A tryptophan, the bulkiest of side chains, sits on one of the helices at this site on the MalT-like TPR region domain-containing protein from Thermogemmatispora. The binder is a 124-residue nanobody, numbered sequentially along its chain. Every structure and outcome here is a computed prediction, and nothing has been measured.

Target sequence, possibly a single domain: MKLNRAAVHHEGAKLLLTQAQRQGERKRLSEAYRELLQARSALGSDVGLWQMYLDVTEAKLFLAQGDVEQSAWLGVKAWGAAQEMGSVKVEPELRALYASLSRKAVTNASVQRLGLELGIC

Starting nanobody: QVQLQESGGGLEQAGDSLRLSCAASGLPSDLVAMGWFRQAPGKEREFVAYISWDGDSTYYTNSVKGRFTISRDNAKNTVYLQMNSLKPEDTAVYYCARLRGIQYSSAEEYYNYWGQGTQVTVSS

At the outset, the binder's CDR1 lies against target Arg26, Leu29, Ser30, Gln65 and Asp67, CDR2 meets Tyr33 and Arg34, and CDR3 reaches Glu58, Phe62 and Trp73, among others. All mutations are in the binder, and each mutant is compared with its parent, the best design so far.

What does Gly101Leu do in CDR3? The mutant is far inferior by the score. The glycine grazes target Glu58, Phe62 and Gln70, and with leucine the model cannot place the binder reliably. There may be too little room here for a large side chain.

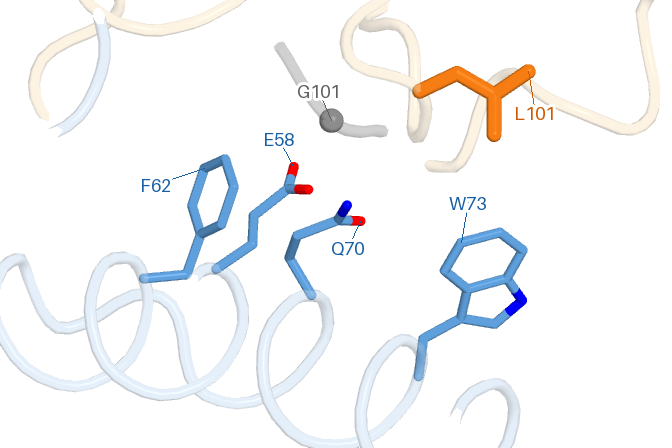
Gly101Leu near target Glu58, Phe62, Gln70 and Trp73, with the old side chain gray, the new one orange and target residues blue. Only one of the repeated predictions is pictured each time, with dashes for its possible hydrogen bonds; the discussion ignores those that don't recur across predictions.

How does Asp56Ser fare in CDR2? The score is essentially unchanged, and the parent stays. Neither residue holds a consistent contact with the target, so the charge seems dispensable.

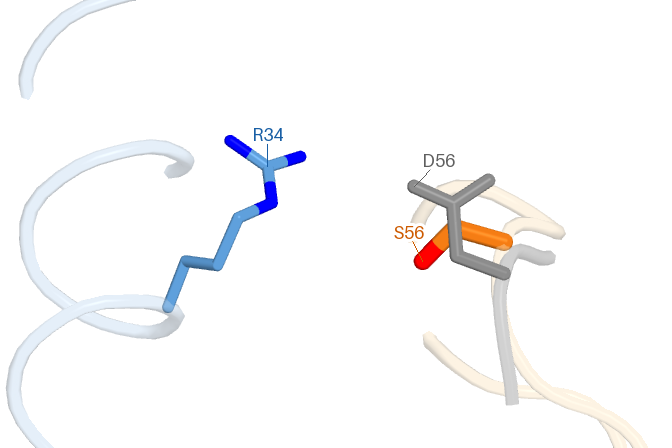
Asp56Ser beside target Arg34.

And Asp56Gln, at the same position? This mutant is superior by the score and becomes the parent. The longer, neutral glutamine brushes target Arg34, where aspartate had no lasting contact. So light a touch hardly explains the gain.

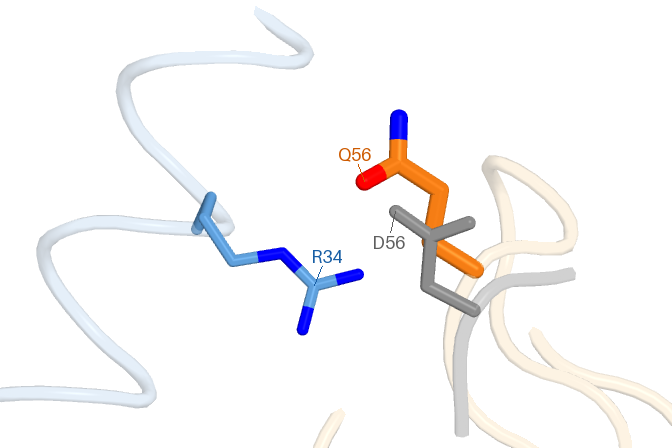
Asp56Gln beside target Arg34.

What happens when Leu99Ala, Tyr104Phe and Ala107Pro enter CDR3 together? The result is far inferior by the score, and the combination is dropped. None of the original residues contacts the target consistently, yet the mutant has no dependable pose. A smaller side chain or a rigid proline could reshape the loop, but no single mutation can be blamed.

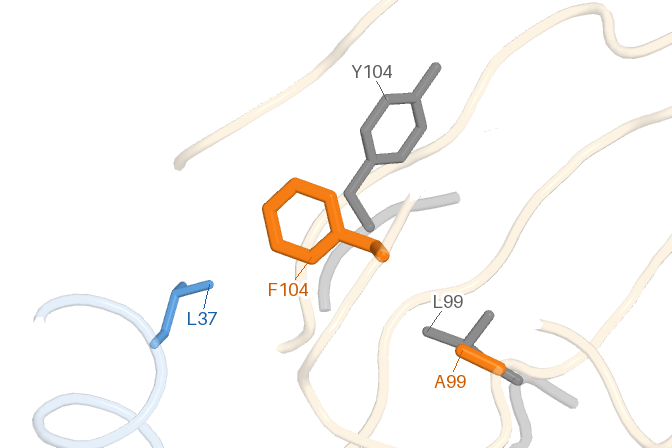
Tyr104Phe and Leu99Ala with target Leu37.

What about Leu99Arg alone? By the score, it is far inferior to the parent. A hydrophobic residue with no regular target contact becomes a charged one, and the binder's placement turns uncertain. The contacts offer no explanation.

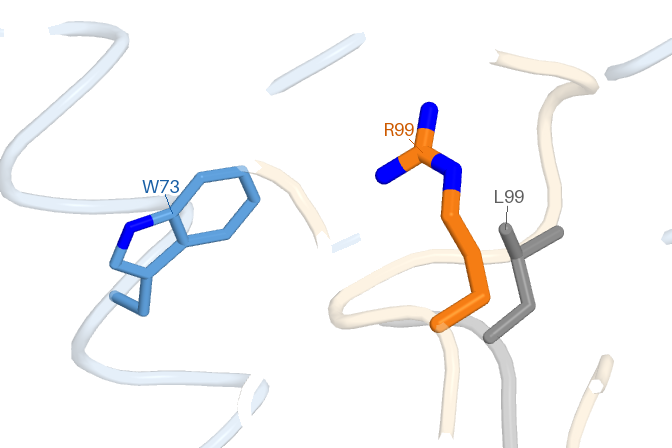
Leu99Arg with target Trp73.

How do Ser29Arg and Asp30Thr in CDR1 combine with Ser52Gln in CDR2? They give a mutant far inferior by the score. In the parent, Ser29 hydrogen-bonds to target Asp67, Asp30 forms a salt bridge with target Arg26, and Ser52 skims target Arg34. The mutant yields no trustworthy pose. Threonine cannot supply that salt bridge and arginine may crowd the serine's place, though the effects cannot be separated.

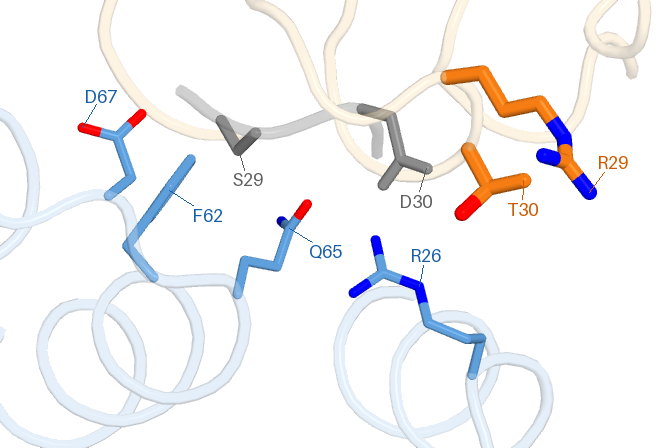
Ser29Arg and Asp30Thr, overlaid on the parent's pose, with target Arg26, Phe62, Gln65 and Asp67.

Where does Asp54Gln in CDR2 leave the design? It ends up far inferior by the score. Asp54 makes a salt bridge with target Arg34, and with neutral glutamine the model finds no convincing placement. The charge pair probably helps anchor CDR2.

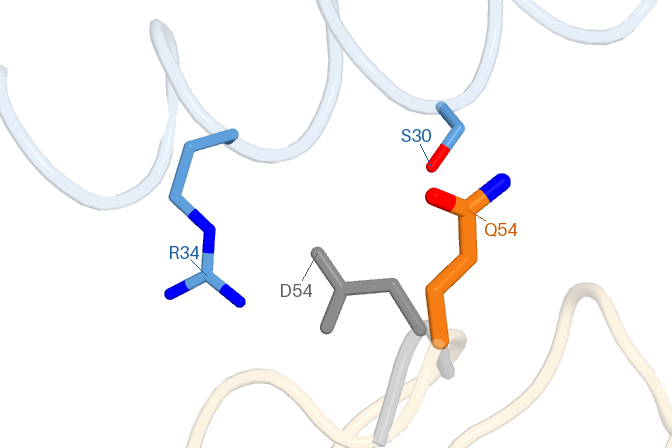
Asp54Gln, overlaid on the parent's pose, with target Ser30 and Arg34.

What comes of Asn112Asp in CDR3? Superior by the score, this mutant takes over as parent. Both residues only graze target Gln70, but the neighbors shift: binder Arg98 now packs against Gln70, and Leu99 gains a backbone hydrogen bond to it. Binder Trp53 gains a backbone hydrogen bond to target Tyr33 while losing its bond to Ser30 and its packing on Leu37, and binder Leu31 leaves Tyr33. The new charge may act indirectly, by settling CDR3.

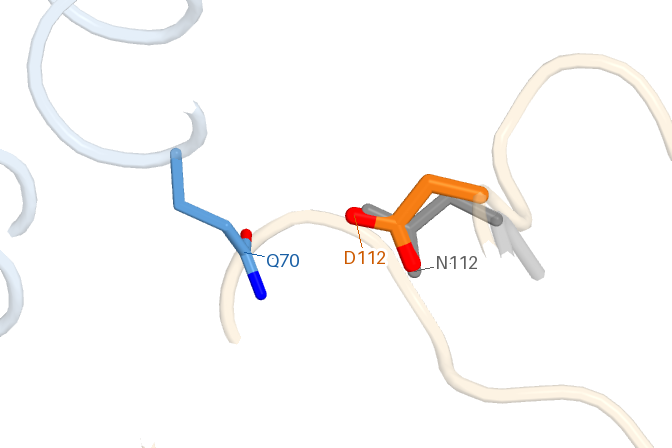
Asn112Asp beside target Gln70.

What do Leu99Arg, Tyr104Phe and Ala107Ser do together in CDR3? The mutant is superior by the score, and all three carry forward. Arg99 keeps the backbone hydrogen bond to target Gln70, while positions 104 and 107 still have no stable target contact. Binder Trp53 regains target Ser30 and Leu37, and Leu31 returns to Tyr33, although a few other contacts lapse, including binder Ile102 against target Leu36. Since Leu99Arg alone was far inferior in an earlier parent, its effect evidently depends on the surrounding sequence.

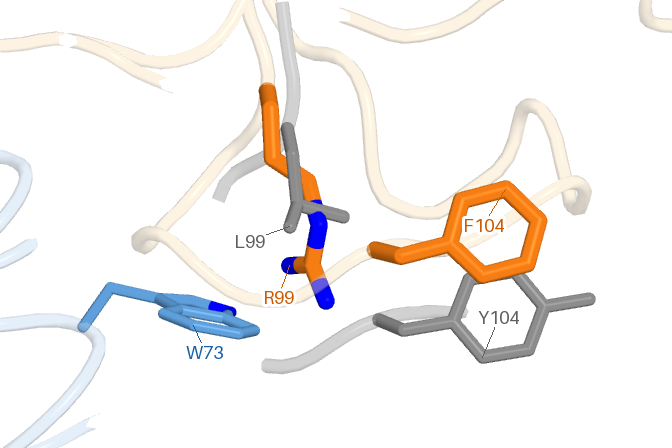
Leu99Arg and Tyr104Phe with target Trp73.

How does Gly101Leu behave in this parent? It is far inferior by the score. The glycine now has a backbone hydrogen bond to target Gln70, whereas leucine lies against Phe62, Gln65 and Asp67 with the binder in a different pose. This suggests that the close approach to Gln70 cannot accommodate the extra bulk.

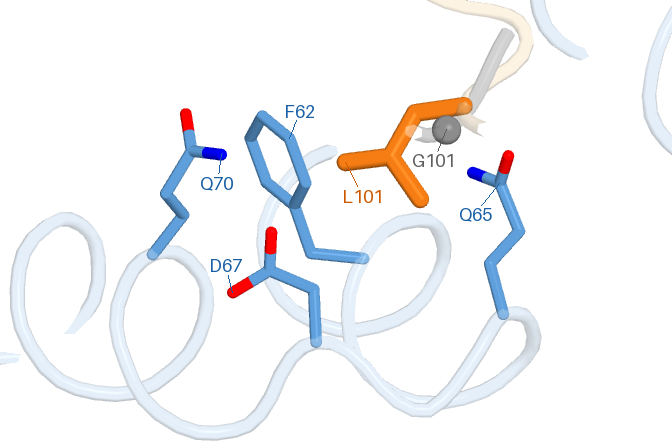
Gly101Leu, with the parent overlaid on the mutant's pose, among target Phe62, Gln65, Asp67 and Gln70.

What is the effect of Gln56Gly in CDR2? The score is level with the parent's, and glutamine stays. Glycine brushes target Arg34 too, so the glutamine side chain appears unnecessary in this background.

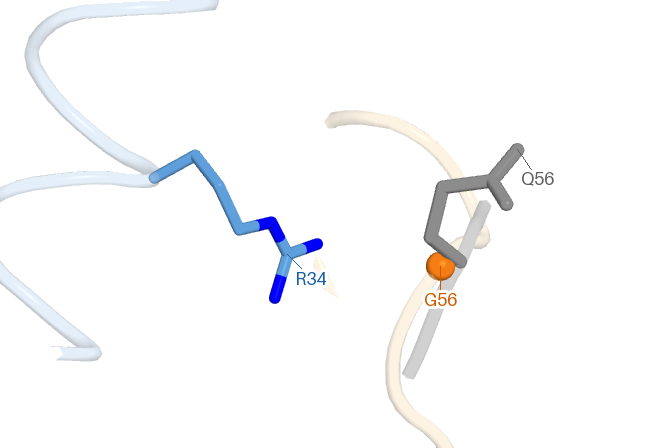
Gln56Gly beside target Arg34.

How does Ile102Leu in CDR3 compare? The score marks it as far inferior. Like isoleucine, leucine packs against target Tyr33, Glu58 and Phe62 and keeps a backbone hydrogen bond to Glu58. The losses appear in CDR1, where Ser29 lets go of target Asp67 and Asp30 loses its backbone bond to Gln65. Moving the side chain's branch point may tilt the whole binder.

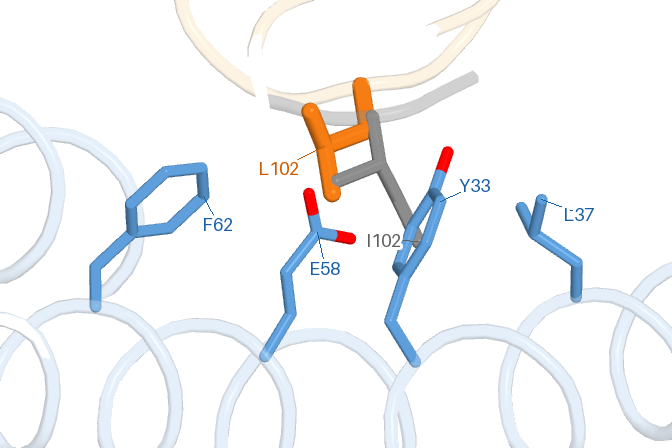
Ile102Leu among target Tyr33, Leu37, Glu58 and Phe62.

What follows from Gln56Asp in CDR2 with Arg99Leu and Phe104Tyr in CDR3? These three reversions are inferior by the score and are not kept. Position 56 loses its light touch on target Arg34, the backbone bond from position 99 to target Gln70 fades to a graze, and position 104 still makes no regular contact. Either loss could contribute.

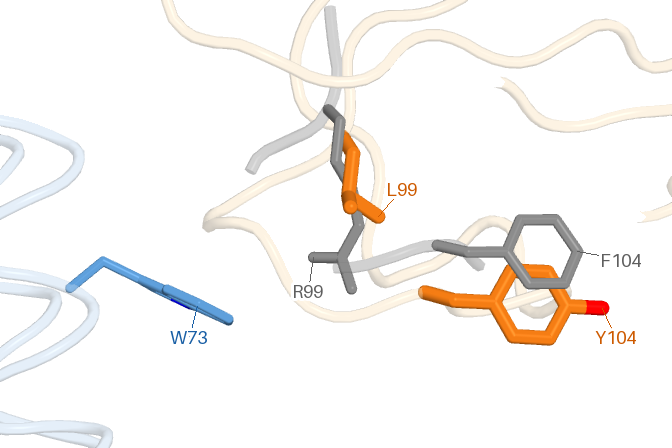
Arg99Leu and Phe104Tyr with target Trp73.

What does the score make of Arg100Asp in CDR3? It rates the mutant far inferior. Arg100 rests against target Trp73, and with aspartate no reliable pose emerges. Arginine's long, positive side chain suits an aromatic face, while a short carboxylate suits it poorly and may be repelled by nearby target Asp67 and Glu69.

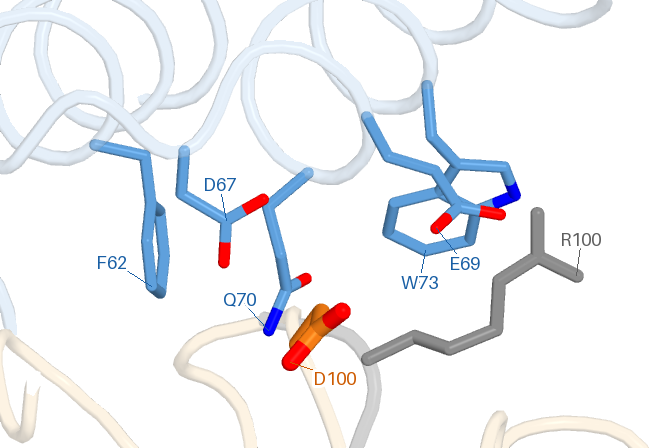
Arg100Asp, overlaid on the parent's pose, with target Phe62, Asp67, Glu69, Gln70 and Trp73.

How does Gln56Asp in CDR2 fare alongside Arg99Gly and Gly101Leu in CDR3? Together they are far inferior by the score. Position 56 still skims target Arg34. Positions 99 and 101 both lose their backbone bonds to target Gln70, though Arg100 gains one, and Leu101 meets target Leu74. Binder Trp53 also loses its bond to target Ser30 and its packing on Leu37. Gly101Leu is the likeliest cause, having been far inferior on its own twice.

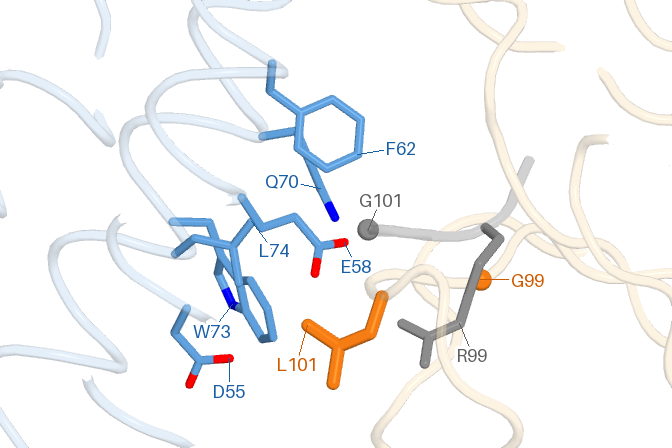
Gly101Leu and Arg99Gly with target Glu58, Phe62, Gln70, Trp73 and Leu74.

What about Pro28Lys and Ser29Tyr in CDR1 with Ser52Glu in CDR2? By the score this mutant is far inferior. Glu52 forms a salt bridge with target Arg34, which serine only grazed. However, Lys28 gives up the proline's packing on target Asp67, and Tyr29 lies against Gln65 and Gly66 without the serine's bond to Asp67. Binder Asp30 and Leu31 both lose their backbone bonds to Gln65. The new salt bridge apparently cannot offset a displaced CDR1.

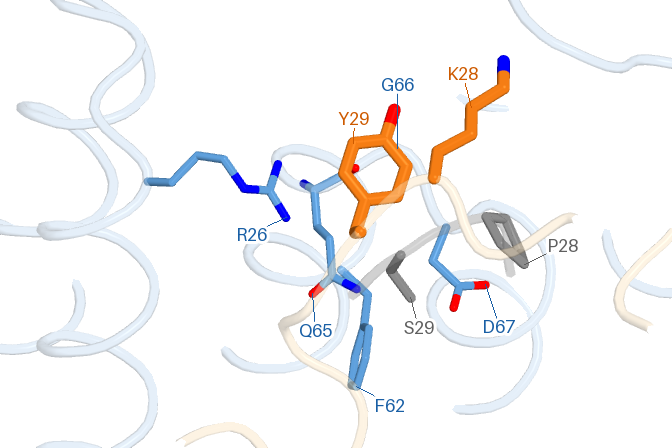
Ser29Tyr and Pro28Lys with target Arg26, Phe62, Gln65, Gly66 and Asp67.

The best design overall carries Asp56Gln, Leu99Arg, Tyr104Phe, Ala107Ser and Asn112Asp. It is far superior to the start by the score, and its interface is predicted with confidence.

Its sequence: QVQLQESGGGLEQAGDSLRLSCAASGLPSDLVAMGWFRQAPGKEREFVAYISWDGQSTYYTNSVKGRFTISRDNAKNTVYLQMNSLKPEDTAVYYCARRRGIQFSSSEEYYDYWGQGTQVTVSS

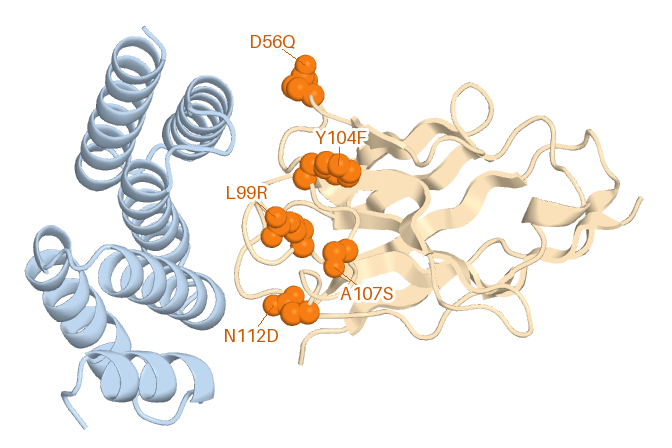
The final complex, with the target pale blue, the binder pale orange and side chains that differ from the start as orange spheres.

The predictions favor a binder that answers this target's charges: Asp30 for target Arg26, Asp54 for target Arg34 and Arg98 for target Asp67. In CDR1 they favor Pro28 and a small, polar Ser29 against target Asp67, with the backbone of positions 30 and 31 bonded to Gln65. Binder Leu31, Trp53 and Ile102 supply hydrophobic packing around target Tyr33, while Arg100 and Tyr110 cover target Trp73. Glycine at 101 lets the CDR3 backbone approach target Gln70.

The modelled gains come from positions at the margins of the interface, so these are the places to explore, bearing in mind that they depend on one another. The predictions argue against neutralizing Asp54, an acid at 100, bulk at 101, leucine in place of Ile102, and combinations that put large side chains into the CDR1 contact patch.